Mutations at the interface between a minibinder and an anti-sigma factor antagonist

The surface covered by the binder was a mostly helical patch of an anti-sigma factor antagonist from unclassified Spirochaetota, where aliphatic side chains lay among serines, aspartates and lysines. All structures and binding changes described here were computed, and none was confirmed by measurement.

Target sequence: MDIQIKEESDVVNIMVFGDIEMMSIKNFKEKLFEIGNNLDKNIEIDLSNVDYIDSSGVGVLISLLKLQKKKGKNLNIKKVSSKVLSVLKLSSLSDVFEM

Starting minibinder, 81 residues: PTEADRAGLRRIRARFKASLPSASPEDRRKIRAIIFNIEVKLRTGDTIFAPFRDRFRAKFAGVFARYGVDLDEFLRILTAP

The predicted pose of the binder on its target:
Amino acid sequence: MDIQIKEESDVVNIMVFGDIEMMSIKNFKEKLFEIGNNLDKNIEIDLSNVDYIDSSGVGVLISLLKLQKKKGKNLNIKKVSSKVLSVLKLSSLSDVFEM
Amino acid sequence: PTEADRAGLRRIRARFKASLPSASPEDRRKIRAIIFNIEVKLRTGDTIFAPFRDRFRAKFAGVFARYGVDLDEFLRILTAP
């Protein structure tokens, strides 16, 4: 799993490549929270190159959403693959992320 | 959530997992989504689903009824701190 970061003036764009699951979760969490803790900006996440996300990955996104809300900032899931979108919509998690 | 509530979620998860082999394709999709939400709740303990209780009920009430699982108890646990 690879993560690309593009910081802009008022937003940080995060693009994730590969599956988000228990074996890759430590790196995913560390990188996202490094951004969330160190930058006072809105975060946009592109998951269009992610074919699978498990409950550990969703748990990290929820934790980051809470961090952003505490800071008065937003987290937006900008793009998702059709596979990930289907899981999030059926699980009612798309409502949580305002997708 | 309390240890009793966590045990309750695990029992509900096990019951739905046991139903997967005999479930219709549509019920299997819904059951997997319910299990996914249980796992997120167990992992986070979060109340983030609380505002969406009615949408969850609308989507899954049929599945809970078909497999004899108490939806109201599940929603109480899912939305609890």

The binder met this surface with its second and third helices and the loop between them. Each step applied one or more mutations to the running best, which was initially the starting design.

The first step combined V40E and R55Y. Binder Val40, in helix 2, rested against target Ser55 and Val58, while binder Arg55, in helix 3, formed a salt bridge with target Asp95. Predicted binding fell far below that of the running best. The variant could not be placed reliably, possibly because a charge was unwelcome beside target Val58, although the mutations were not separated.

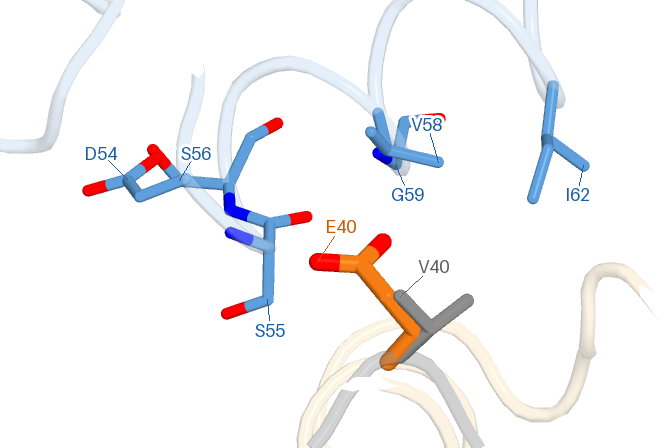
V40E laid onto the earlier design's pose near target Ser55, Val58 and Ile62, with the old side chain gray, the new one orange and target residues blue. Throughout, dashed lines are the polar contacts of just the one model drawn; the discussion ignores those that don't recur across predictions.

V40M next altered the same contact with target Ser55 and Val58 on its own. Modelled with the target, the variant seemed a much weaker binder. No dependable arrangement emerged. Since methionine is also nonpolar, its greater length was the likely difficulty.

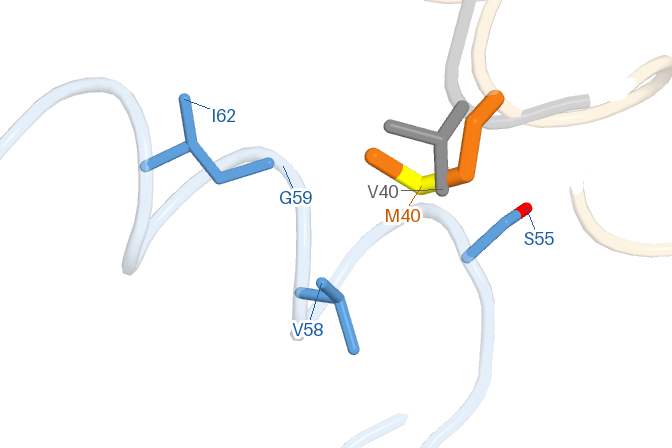
V40M beside target Ser55, Val58, Gly59 and Ile62.

R29F replaced a helix 2 arginine that only grazed target Leu90. It seemed to leave predicted affinity about where it was. The new ring lay against Leu90, but this peripheral nonpolar contact apparently added little, and the mutation was not kept.

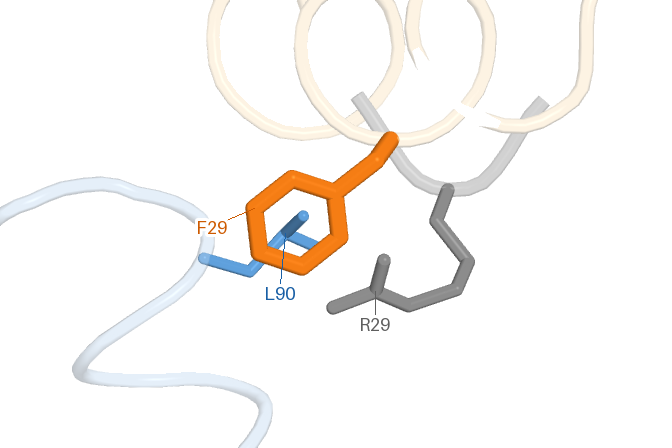
R29F beside target Leu90.

R29Y was then paired with F36H. Whereas binder Arg29 merely brushed target Leu90, Phe36, also in helix 2, sat among target Asp54, Ser55, Val58, Val87 and Leu93. The pair was predicted to weaken binding. The geometry of the complex became uncertain. A polar imidazole may have suited those aliphatic neighbours poorly, though the tyrosine could have contributed.

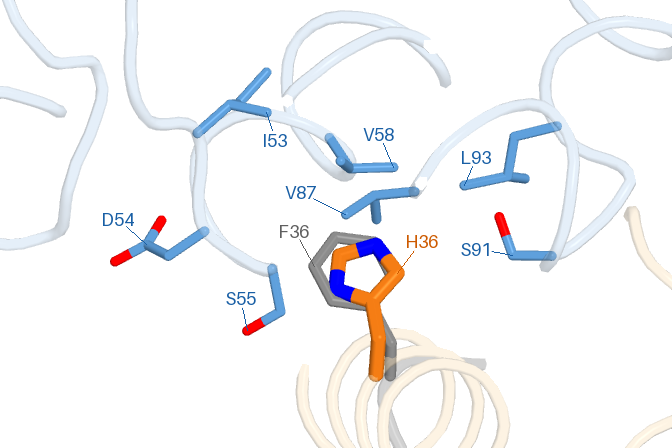
F36H among target Asp54, Ser55, Val58, Val87 and Leu93.

K30R exchanged a helix 2 lysine that had no persistent contact with the target. Computed affinity held roughly steady. The arginine found no lasting partner either, consistent with a charge-preserving change outside the interface.

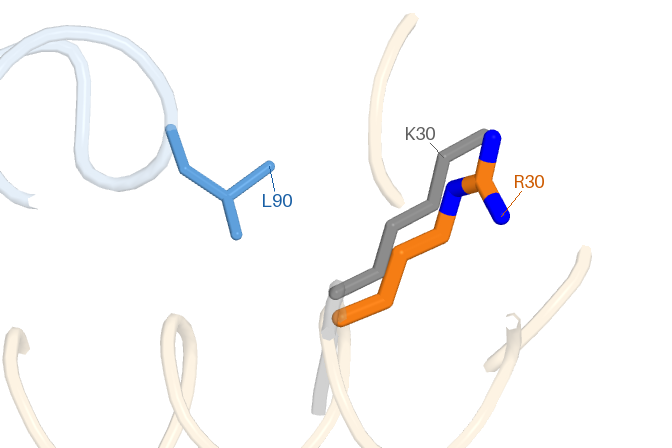
K30R shown with target Leu90.

F52V and R55E both altered helix 3, where Phe52 lay against target Asp95 and Val96 and Arg55 paired with that same aspartate. Together they appeared to have little effect on predicted binding. Both new residues engaged target Ser92, the valine by packing and the glutamate by a hydrogen bond. Binder Glu39 also gained a hydrogen bond to target Ser55, and binder Asp46 reached target Ile62. These additions may have offset the lost salt bridge and the like charge near Asp95.

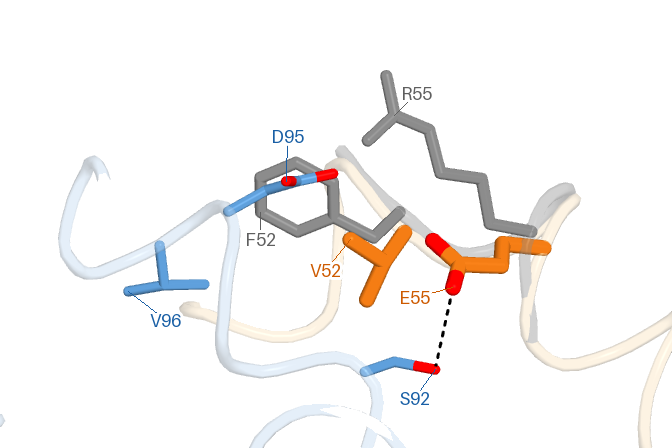
R55E and F52V near target Ser92, Asp95 and Val96.

A33I and I48M changed a helix 2 alanine touching target Leu90 and a loop isoleucine touching target Ile62 and Val96. Predicted binding was essentially flat against the running best. Binder Ile33 stayed on Leu90, while the methionine kept Val96 and traded Ile62 for target Leu65 and Lys69. Binder Phe52 gained contact with target Ser92, but binder Asn37 and Lys59 lost hydrogen bonds to the target backbone, so gains and losses perhaps cancelled.

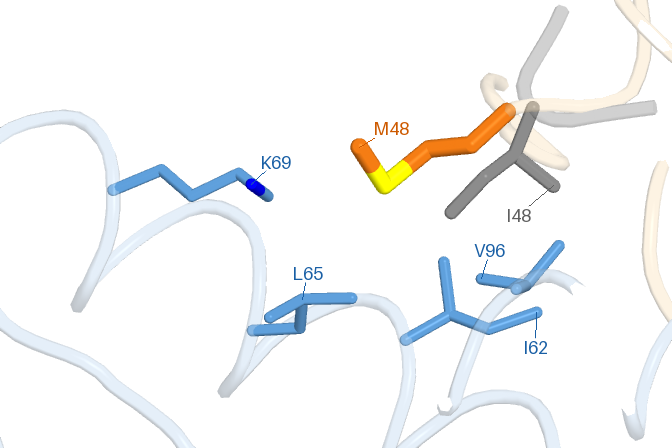
I48M among target Ile62, Leu65, Lys69 and Val96.

F52A removed the binder ring that lay on target Asp95 and Val96. The modelled variant seemed scarcely different as a binder. The alanine only skimmed target Ser92, suggesting that the ring had provided little net benefit.

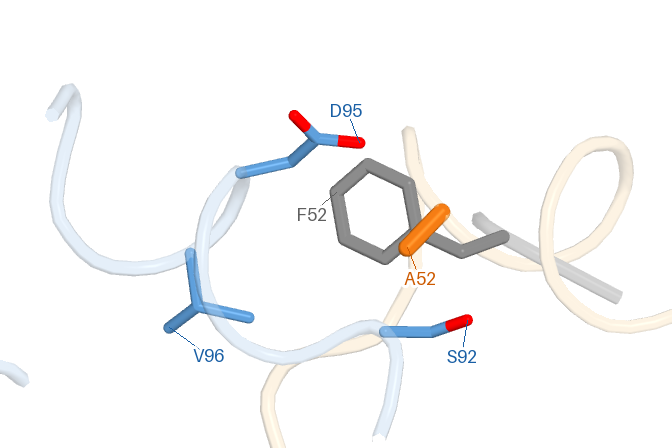
F52A near target Ser92, Asp95 and Val96.

F36K put lysine in place of the ring whose neighbours included target Val58, Val87 and Leu93. It left predicted affinity far lower. No convincing binding mode remained, probably because burying a charge among these side chains cost more than nearby target Asp54 could repay.

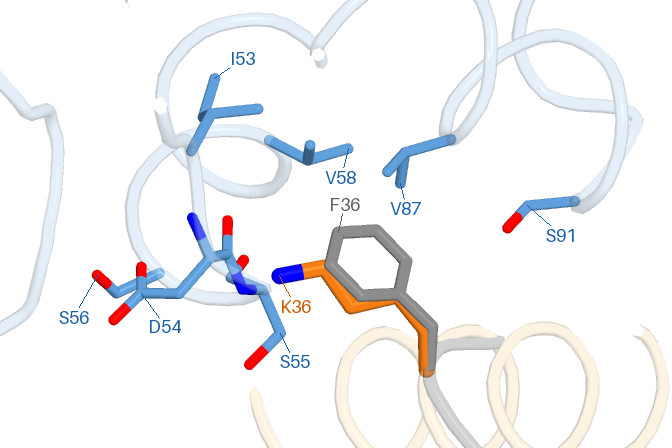
F36K laid onto the earlier design's pose near target Asp54, Ser55, Val58 and Val87.

A33I and V40Y enlarged the binder residues facing target Leu90 and target Ser55 and Val58, respectively. The combination was predicted to weaken binding greatly, and the binder's position could not be settled. As A33I had been tolerated in another pairing and V40M alone had not, crowding by the tyrosine was the likelier cause.

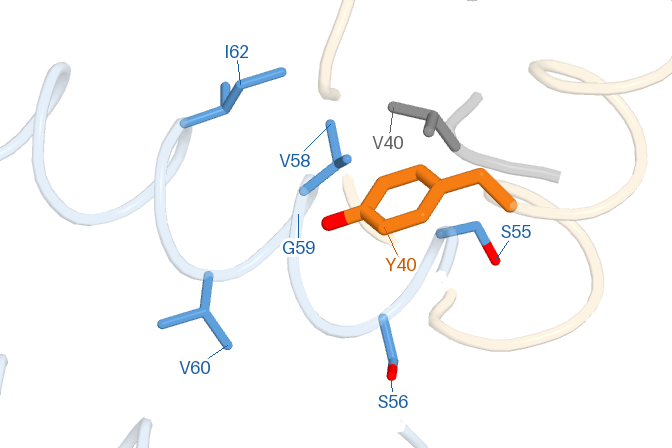
V40Y beside target Ser55, Val58, Gly59 and Ile62.

R43N shortened a helix 2 residue that leaned on target Ser56. Expected affinity stayed about level. The asparagine formed a hydrogen bond with target Ser55, so a neutral polar group could apparently stand in for arginine beside these serines.

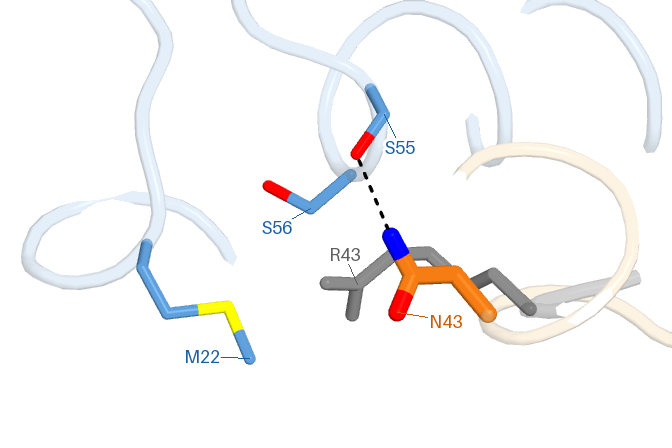
R43N near target Met22, Ser55 and Ser56.

F36D and F49L replaced two binder rings, the first set against target Val58, Val87 and Leu93, the second reaching from the loop to target Leu93 and Val96. They appeared to impair predicted binding severely. No trustworthy complex was obtained. A carboxylate in nonpolar surroundings was a plausible cause, echoing F36K, but the share of F49L remained unknown.

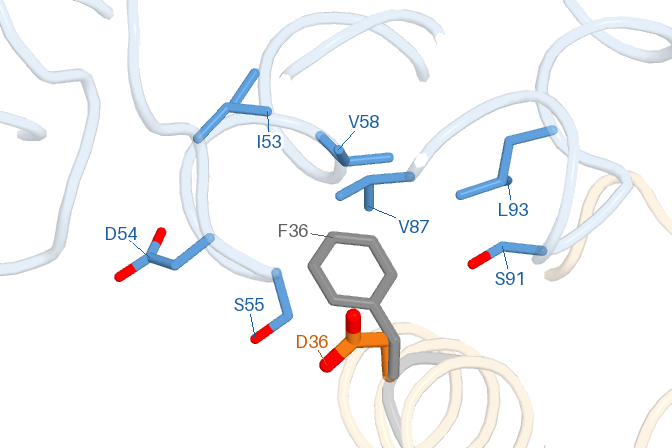
F36D laid onto the earlier design's pose near target Asp54, Val58, Val87 and Leu93.

F56L, made on the still unchanged starting design, replaced a helix 3 ring that hardly reached target Ser92. Predicted binding rose far above that of the running best. The leucine settled against Ser92, and binder Asn37 gained a further hydrogen bond to target Ser91. The smaller side chain may have let the helices seat more closely. This variant became the running best.

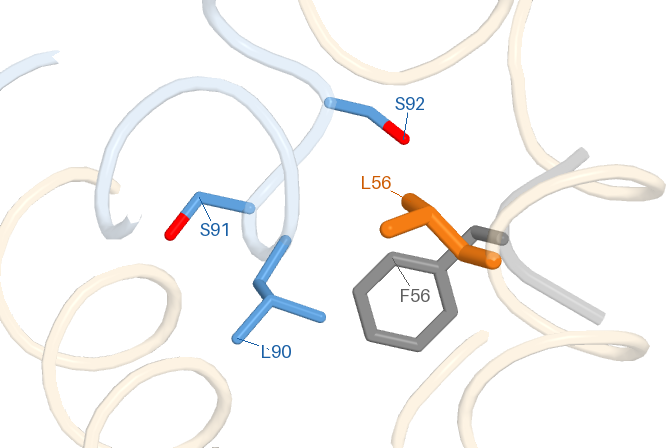
F56L beside target Leu90, Ser91 and Ser92.

R43K and F52N followed. Binder Arg43 now hydrogen-bonded to target Ser55 as well as touching Ser56, and binder Phe52 still lay on target Asp95 and Val96. In the modelled complex, the variant seemed a weaker binder. The lysine touched both serines without the hydrogen bond, while binder Asn52 and Lys59 bonded to the backbones of target Ser92 and Leu90, respectively. Packing was lost between binder Phe36 and target Leu93 and between binder Arg55 and target Asp95. These losses perhaps outweighed the new bonds, though neither mutation could be singled out.

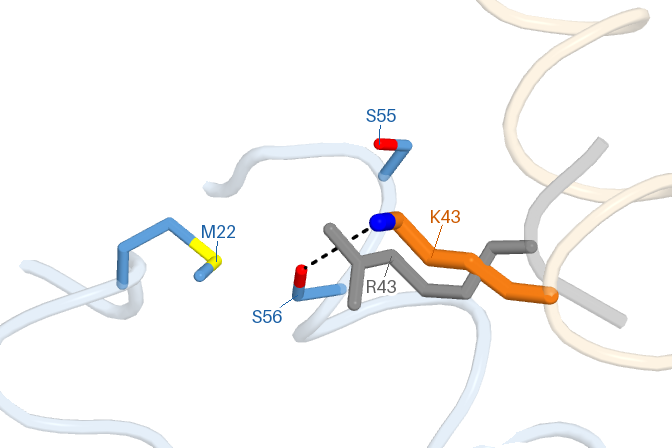
R43K near target Met22, Ser55 and Ser56.

I48F introduced a ring where the binder loop met target Ile62 and Val96. It seemed to leave computed affinity much lower. The phenylalanine kept both partners and added target Leu93, while binder Glu39 bonded to target Ser55 and binder Arg55 lost its packing against target Asp95. These contacts did not explain so large a decline, although a rigid ring may have fitted less easily than isoleucine or methionine.

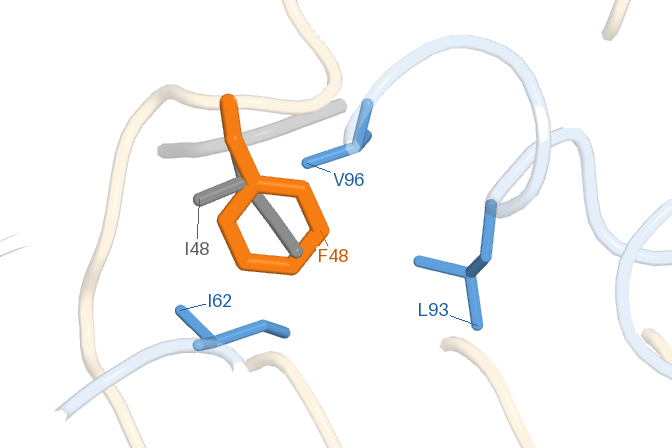
I48F among target Ile62, Leu93 and Val96.

V40M and D46F changed the valine on target Ser55 and Val58 and the loop aspartate salt-bridged to target Lys66. They were predicted to weaken binding sharply. The methionine extended its contacts to target Ile62, which the phenylalanine also touched, and the salt bridge disappeared. Crowding at binder position 40 may have sufficed, given V40M alone, so the value of the bridge remained unclear.

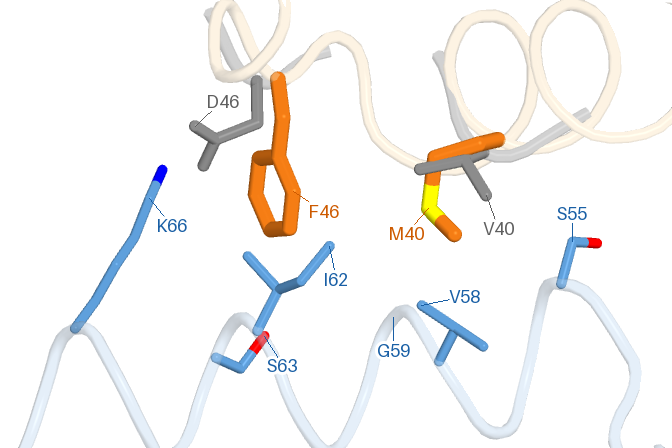
V40M and D46F near target Ser55, Val58, Ile62 and Lys66.

F36L and F52L substituted leucines for the ring among target Asp54, Ser55, Val58, Val87 and Leu93 and the ring on target Asp95 and Val96. Predicted affinity improved greatly. Binder Leu36 retained only Asp54, Ser55 and Leu93, and binder Leu52 moved onto target Ser92. Target Ser91 gained contact with binder Ala33 but lost its added hydrogen bond from binder Asn37. Smaller nonpolar side chains may have allowed a snugger fit, though the credit could not be divided. Both were carried forward with F56L.

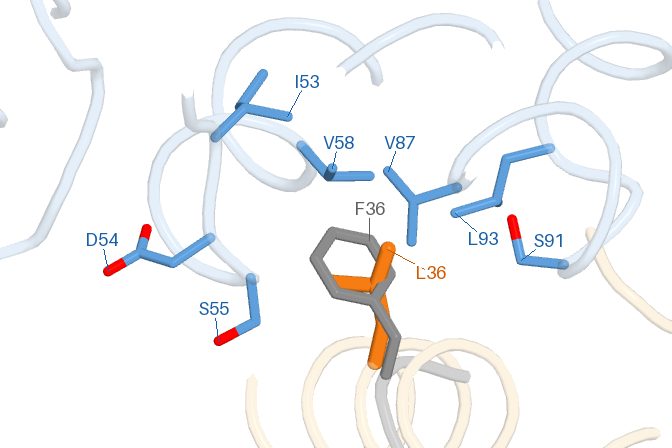
F36L among target Asp54, Ser55, Val58, Val87 and Leu93.

R55K and L78M changed the arginine paired with target Asp95 and a helix 4 leucine with no stable target contact. They appeared to make little difference to predicted binding. The lysine preserved the salt bridge, which probably explained the tolerance, and the methionine stayed off the interface. Binder Leu56 lost its packing against target Ser92. Neither mutation was retained.

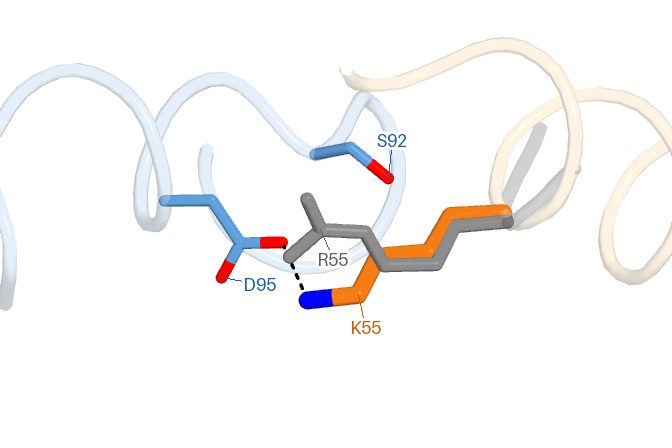
R55K near target Ser92 and Asp95.

The best design overall carried F36L, F52L and F56L. It was predicted to bind far better than the starting design, and its interface was modelled with confidence.

Final sequence: PTEADRAGLRRIRARFKASLPSASPEDRRKIRAIILNIEVKLRTGDTIFAPLRDRLRAKFAGVFARYGVDLDEFLRILTAP

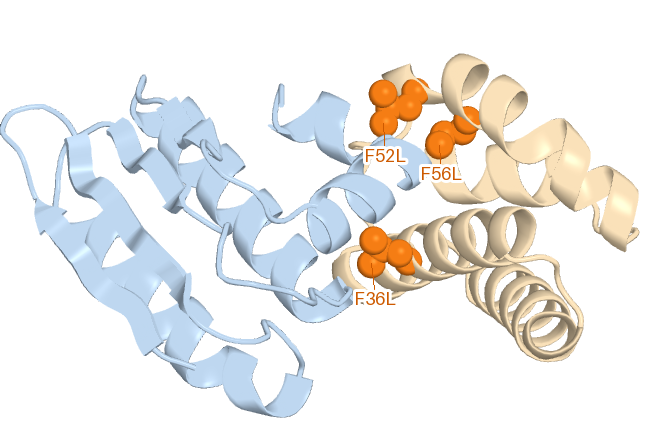
The whole final complex, with the target pale blue, the binder pale orange and the side chains changed by F36L, F52L and F56L as orange spheres.

Taken together, the predictions favored compact nonpolar side chains at the centre of the interface. On the binder these were Leu36 against target Asp54, Ser55 and Leu93, Val40 against target Ser55 and Val58, and Ile48 against target Ile62 and Val96. Binder Phe49 covered target Leu93, and binder Ala33 met target Leu90 and Ser91. Beside target Ser92, leucine was preferred to phenylalanine at binder position 56 and, jointly with F36L, at position 52.

Around this centre, the favored design kept hydrogen bonds from binder Asn37 to the target Ser91 backbone, from binder Arg43 to target Ser55, and from binder Lys59 to target Ser92 and the Lys89 backbone. Binder Asp46 and Arg55 formed salt bridges with target Lys66 and Asp95, respectively, although binder positions 43 and 55 tolerated some substitution. The predictions argued against charged or polar residues at binder position 36, anything larger than valine at 40, and phenylalanine at 48. On this surface, they appeared to reward side chains that fitted closely over those that simply touched more of the target.